# Mutating a minibinder against an Enterococcus head-tail connector protein

The starting design is a 65-residue minibinder with two helices, and its target is a head-tail connector protein from Enterococcus casseliflavus. None of these binders has been made or tested, so all structures and binding effects are computed predictions.

Target sequence: MDLNEIKNYLRVDHSFDDTLLTTLKKVAEEYVYSAIELKNVQDSRFDLAVLLLIGHFYSNRSATTGENISSLPLGVTSLIHQLRGLGSDT

Starting binder: SMEMKNLKMGVFLRKTGEHLDAKDAYPAARGSEAEDKKFSEWKNAEAEFLNSAEELINAPRALMQ

Predicted structure:
């Protein structure tokens, strides 16, 4: 998943936040990898979980009160559970 | 552990918002008496954002193993 795909999801049509979005992507990837305990997952559910997290980070500026991610977007927890199931099969 | 990752994520979310707010405030201050202060605030917030990202990424996964 590249920066342009992220920007399309967020409906960002400028480059002003490109470095910021790249950092958000890196953090989101690390978080999902930590939650699923898998490496180098090639599954669209991984990309979607990362994308939903990036959207949460970028769009919820007023949510900068120090709340942890226990209020994740609804689909992220479900995708993590599905992805963890892939690891169990090996 | 995921508890440590979640704690670091909370800090990261706060620093992300602070960085974005400071980044938005700088262009409006260009050419004014506040320009240097807003630039410094933006760069400090950027550094804190990057550090919080590093802390989250480096928080141990091993406690989940």
């Amino acid at each position: 998943m590249d920066l342009n795909e992220i920007k399309n999801y967020l409906r960002v049509d400028h480059s002003f936040d490109d470095t910021l979005l790249t950092t958000l992507k890196k953090v989101a990837e690390e978080y999902v990898y930590s939650a699923i305990e898998l490496k180098n997952v090639q599954d669209s559910r991984f990309d979607l979980a990362v994308l939903l997290l990036i959207g949460h980070f970028y769009s919820n500026r007023s949510a900068t009160t120090g709340e942890n991610i226990s209020s994740l977007p609804l689909g992220v927890t479900s995708l993590i559970h599905q992805l963890r199931g892939l690891g169990s099969d090996t | 552990s995921m508890e440590m990752k979640n704690l670091k994520m909370g800090v990261f979310l706060r620093k992300t918002g602070e960085h974005l707010d400071a980044k938005d405030a700088y262009p409006a201050a260009r050419g004014s008496e506040a320009e240097d202060k807003k630039f410094s605030e933006w760069k400090n917030a950027e550094a804190e954002f990057l550090n919080s990202a590093e802390e989250l990424i480096n928080a141990p996964r091993a406690l989940m193993q």

The binder lays both helices across a largely hydrophobic surface. From its first helix, Met9, Phe12 and Leu13 cover a patch formed by target Leu24, Val27, Tyr31, Phe57 and Ile69. From its second, Phe49, Leu56 and Ile57 follow the target helix from Leu20 to Glu30. Salt bridges flank this core: binder Lys5 and Arg61 pair with target Glu30, binder Lys23 with target Asp17, and binder Asp24 with target Arg61.

All mutations are in the binder. Each variant is compared with the parent, the best design up to that point.

## Variant 1: position 56

We evaluate leucine 56 to phenylalanine, and this binder is predicted to bind more strongly than the parent. The leucine, in the second helix, packs against target Val27 alone, while the ring also reaches target Glu30 and Tyr31. Covering more of this surface probably outweighs the loss of binder Met2 and Asn6 contacts with target Tyr31. This variant becomes the parent.

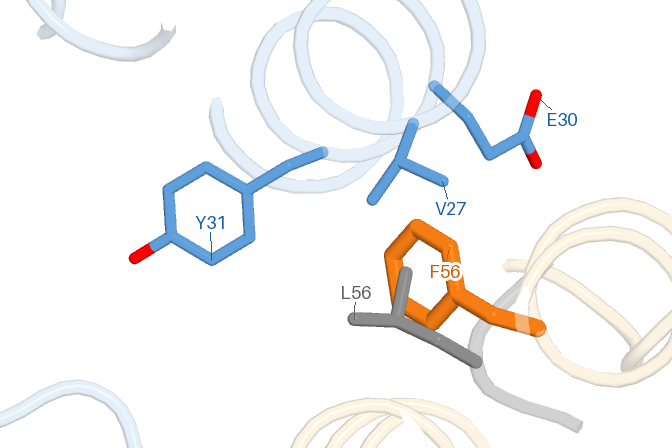
Leucine 56 (old side chain, gray) to phenylalanine (new, orange), with target Val27, Glu30 and Tyr31 in blue. The close-ups each come from a single predicted structure, whose polar contacts are dashed; the text follows the consensus of the predictions, so the two can differ.

## Variant 2: position 46

Our model estimates that glutamate 46 to glutamine leaves binding about the same. The glutamate only grazes target Thr19 and the glutamine makes no lasting contact, so this charge seems to matter little. The parent stays.

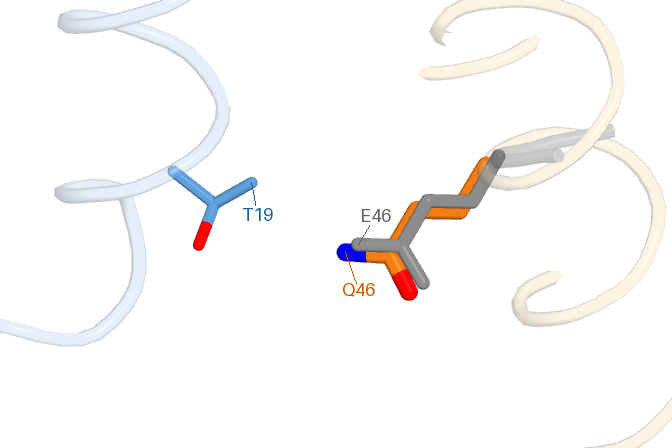
Glutamate 46 to glutamine, with target Thr19.

## Variant 3: position 65

If the binder is given glutamine 65 to asparagine, it is expected to bind much as before. This is the last residue of the chain, and neither amide settles against the target. The mutation is not kept.

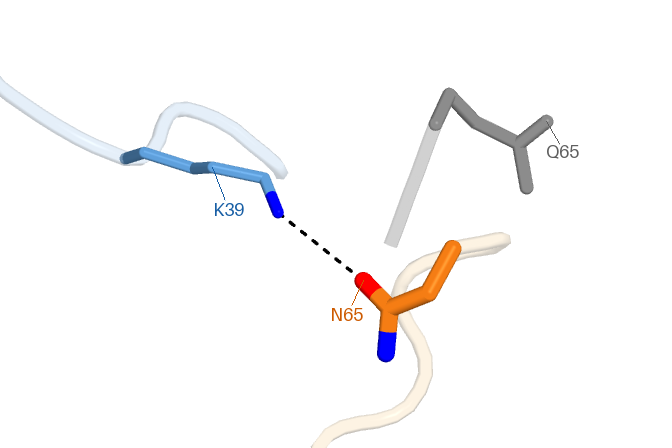
Glutamine 65 to asparagine, with target Lys39 and the old binder laid onto the new pose.

## Variant 4: positions 12, 21 and 24

We evaluate phenylalanine 12 to proline, aspartate 21 to tyrosine and aspartate 24 to asparagine. Predicted binding is far weaker, and the binder has no reliable placement on the target. In the parent, Phe12 packs on target Leu24 and Val27, and both aspartates pair with target Arg61. The variant removes both charges and puts a helix-breaking residue in the first helix. Either could be damaging, and all three mutations are discarded.

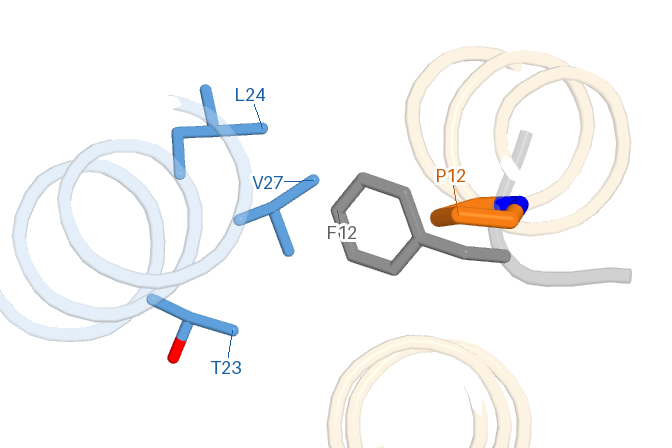
Phenylalanine 12 to proline, with target Thr23, Leu24 and Val27.

## Variant 5: positions 14, 59 and 61

Our model estimates that arginine 14 to isoleucine, alanine 59 to isoleucine and arginine 61 to histidine together weaken binding. Positions 14 and 59 touch the target lightly at most, before or after. Binder Arg61, however, forms a salt bridge with target Glu30 and packs on target Tyr33, and the shorter, mostly neutral histidine does neither. That loss is the likeliest cause, though it is not tested alone. The parent stays.

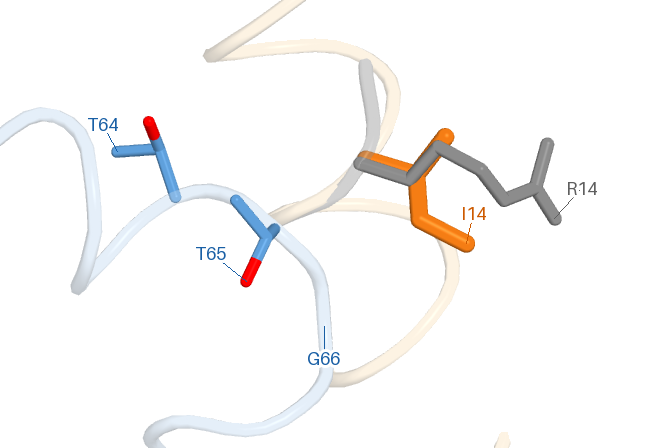
Arginine 14 to isoleucine, with target Thr64, Thr65 and Gly66.

## Variant 6: position 12

Given phenylalanine 12 to histidine, the binder is predicted to bind about as well as the parent. The smaller, more polar ring gives up target Leu24 but still packs on Val27, which may be enough here. Phe12 is retained.

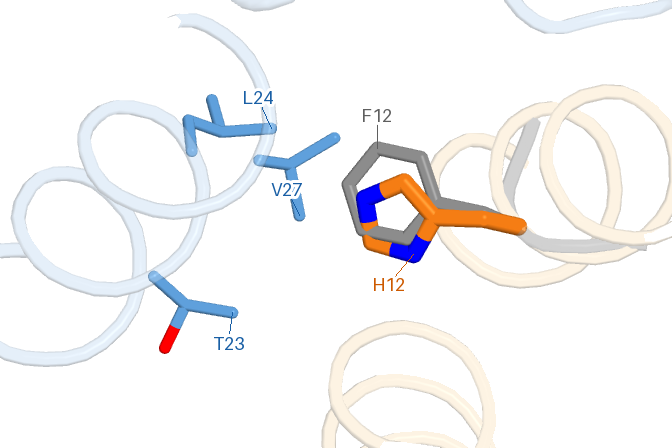
Phenylalanine 12 to histidine, with target Thr23, Leu24 and Val27.

## Variant 7: position 10

We evaluate glycine 10 to asparagine, and predicted binding is about level with the parent. Both residues merely brush the target loop from Gly66 to Asn68, with the asparagine also skimming Ile69. There appears to be room for a side chain but little for it to grip, and it is not kept.

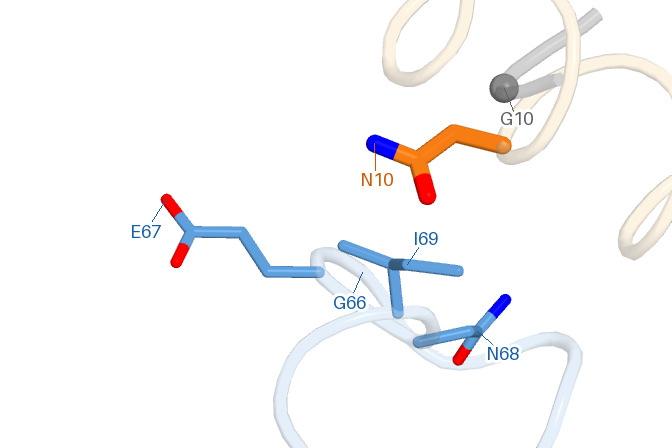
Glycine 10 to asparagine, with target Gly66, Glu67, Asn68 and Ile69.

## Variant 8: positions 16, 24 and 56

Our model estimates that threonine 16 to proline, aspartate 24 to glutamate and phenylalanine 56 to lysine greatly diminish binding. No dependable bound structure emerges. In the parent, these residues contact target Thr64, Arg61 and the Val27 patch, respectively. Glutamate preserves the charge, so suspicion falls more on the proline within a helix and the lysine facing a hydrophobic surface. Their effects cannot be separated, and the parent stays.

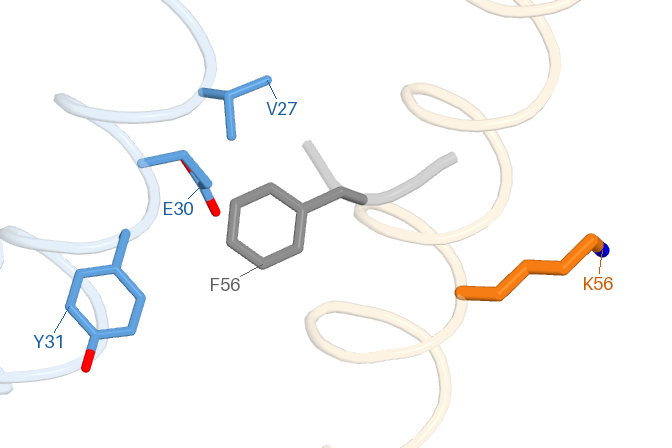
Phenylalanine 56 to lysine, with target Val27, Glu30 and Tyr31 and the variant laid onto the parent's pose.

## Variant 9: positions 20, 23 and 62

With leucine 20 to methionine, lysine 23 to glutamine and alanine 62 to valine, the binder is expected to bind much as the parent does. Met20 packs on target Arg61 as the leucine does, and position 62 stays clear of the target. Gln23 replaces the salt bridge to target Asp17 with a hydrogen bond, suggesting that a neutral donor can serve. None is carried forward.

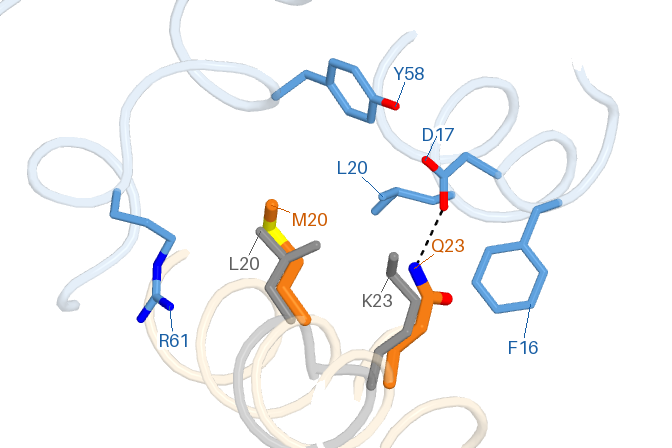
Leucine 20 to methionine and lysine 23 to glutamine, with target Phe16, Asp17, Leu20, Tyr58 and Arg61.

## Variant 10: position 21

We evaluate aspartate 21 to tryptophan, and this binder is expected to roughly match the parent. It trades a salt bridge with target Arg61 for packing on target Ala63. The new contact may compensate, or binder Asp24 may be partner enough for the arginine. Asp21 stays.

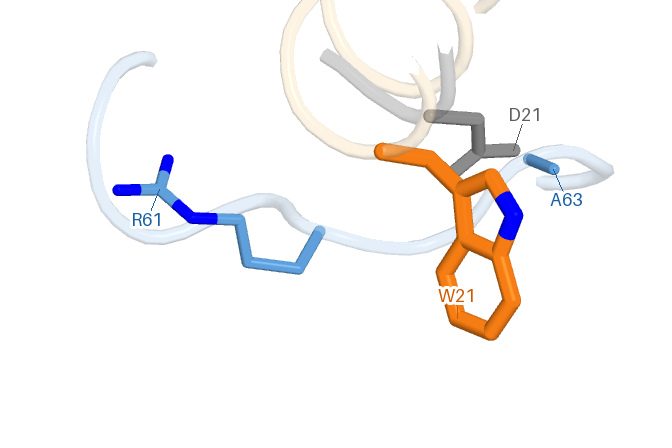
Aspartate 21 to tryptophan, with target Arg61 and Ala63.

## Variant 11: position 13

Our model estimates that leucine 13 to lysine makes little difference to binding. The leucine packs on target Phe57, Thr64, Asn68 and Ile69. Of these, lysine keeps only Phe57, but it adds a hydrogen bond to target His56. The site seems to accept a polar tip on a side chain that can still pack. The parent is unchanged.

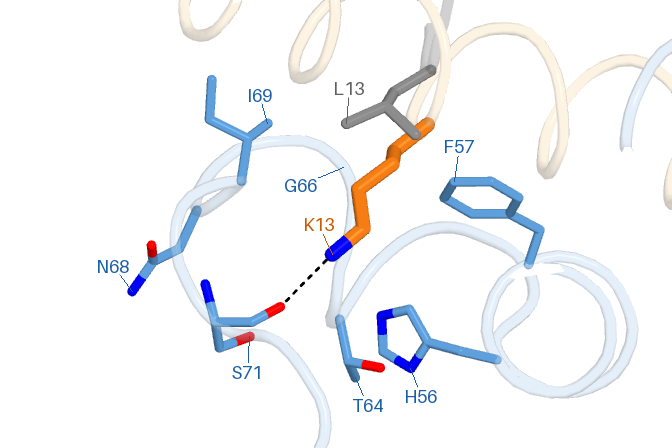
Leucine 13 to lysine, with target His56, Phe57, Thr64, Gly66, Asn68, Ile69 and Ser71.

## Variant 12: positions 3, 13 and 60

If given glutamate 3 to tyrosine, leucine 13 to histidine and proline 60 to methionine, the binder is predicted to bind better. Position 3 stays off the target. His13 keeps the packing on target Phe57 and hydrogen-bonds to the backbone of target Asn60. Met60 lies against target Glu30 and Tyr31, where the proline has no steady contact, and may also suit the second helix better.

The binder shifts as well: its Leu20 gains target Leu20 and Tyr58, while its Lys5 loses the salt bridge to target Glu30. No single mutation can be credited, and all three enter the new parent.

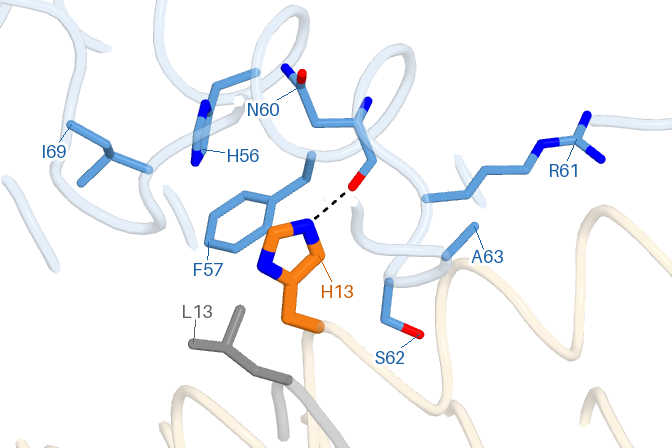
Leucine 13 to histidine, with target His56, Phe57, Asn60, Arg61, Ser62, Ala63 and Ile69.

## Variant 13: positions 20, 23 and 64

We evaluate leucine 20 to methionine, lysine 23 to glutamate and methionine 64 to phenylalanine, and predicted binding is far weaker. Met20 keeps the leucine's partners, and Phe64 holds target Ser34 while adding Glu37. Glu23 still packs on target Phe16, but it puts a negative charge beside target Asp17 in place of a salt bridge. Repulsion is the most plausible explanation, since neutral glutamine is tolerated in variant 9, though the other mutations may contribute. The parent stays.

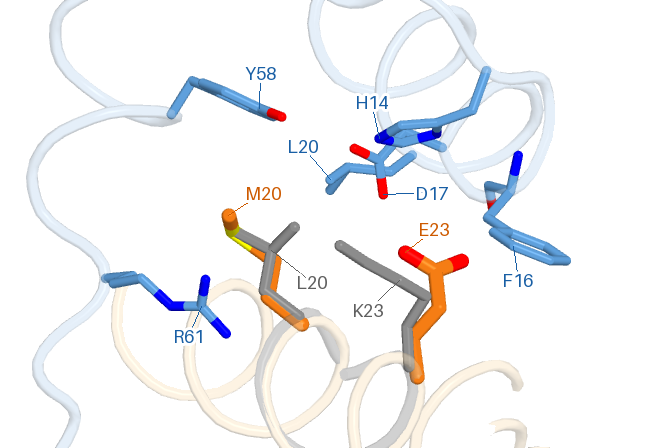
Leucine 20 to methionine and lysine 23 to glutamate, with target His14, Phe16, Asp17, Leu20, Tyr58 and Arg61.

## Variant 14: position 12

Our model estimates that phenylalanine 12 to tryptophan reduces binding. Both rings pack on target Leu24, Val27 and Phe57, but binder His13 now loses target Phe57, binder Leu20 loses target Tyr58, and binder Asp21 loses its salt bridge. The bulkier ring may push its helix out of place, which would fit the tolerance of the smaller histidine. Phe12 is retained.

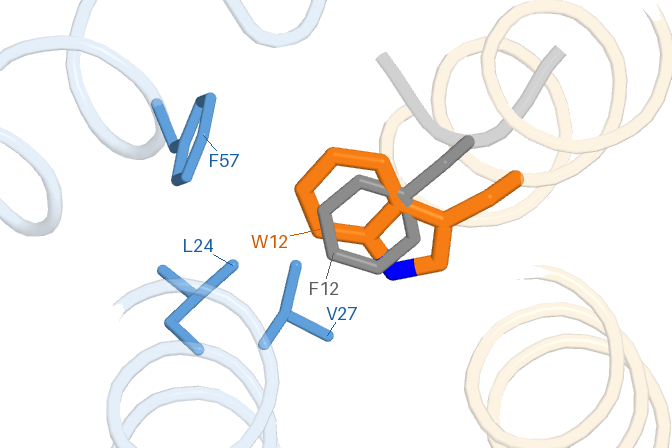
Phenylalanine 12 to tryptophan, with target Leu24, Val27 and Phe57.

## Variant 15: position 27

Given proline 27 to valine, the binder is expected to bind more tightly. Both residues pack on target Phe16, and binder Met9 regains target Tyr31, so the contacts explain little. Valine may fit the ring better or ease the backbone at the end of the first helix. This variant becomes the parent.

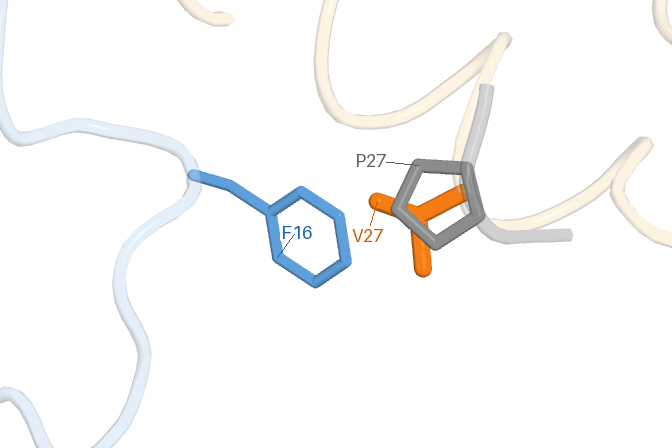
Proline 27 to valine, with target Phe16.

## Variant 16: positions 10, 20 and 27

We evaluate glycine 10 to serine, leucine 20 to methionine and valine 27 to glutamine, and this binder is predicted to bind more weakly. Like the glycine, Ser10 only skims the target loop. Met20 keeps the leucine's packing and adds a backbone hydrogen bond to target Arg61. Gln27 still meets target Phe16, but a polar amide may suit that ring less well than valine does. The contacts do not single out a cause, and the parent stays.

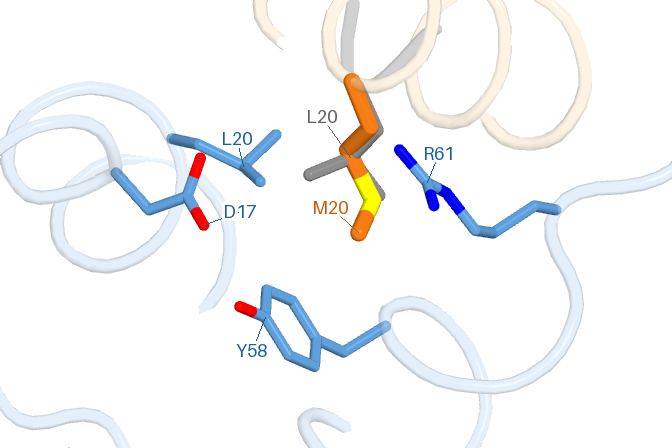
Leucine 20 to methionine, with target Asp17, Leu20, Tyr58 and Arg61.

## The final design

Variant 15 is the best overall, with a confidently modelled interface and far stronger predicted binding than the start. It carries Tyr3, His13, Val27, Phe56 and Met60.

Final binder: SMYMKNLKMGVFHRKTGEHLDAKDAYVAARGSEAEDKKFSEWKNAEAEFLNSAEEFINAMRALMQ

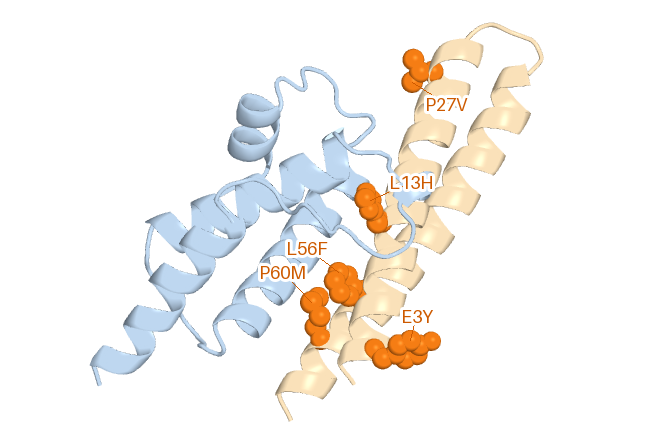
The final complex, with the target in pale blue, the binder in pale orange and side chains that differ from the start as orange spheres.

## What this target wants

The predictions favor hydrophobic cover along the target helix from Leu20 to Tyr31, supplied by binder Phe12, Phe49, Phe56, Ile57 and Met60. Phenylalanine is preferred over leucine at binder position 56, while position 12 takes a ring no larger than phenylalanine. Position 13 suits a side chain that packs on target Phe57, and it can carry a hydrogen-bonding group. Binder Leu20 sits against target Leu20, Tyr58 and Arg61, and valine is favored at position 27, against target Phe16.

Around this core, the predictions favor binder Arg61 opposite target Glu30, lysine or a neutral donor at position 23 opposite target Asp17, and keeping binder Asp24 near target Arg61. The substitutions tried alone at binder positions 10, 21, 46 and 65 change little.

The clearest single mutation to avoid is tryptophan at binder position 12. On the less direct evidence of combined mutations, the predictions also disfavor proline in the middle of the first helix, lysine at position 56, histidine at position 61 and a negative charge at position 23.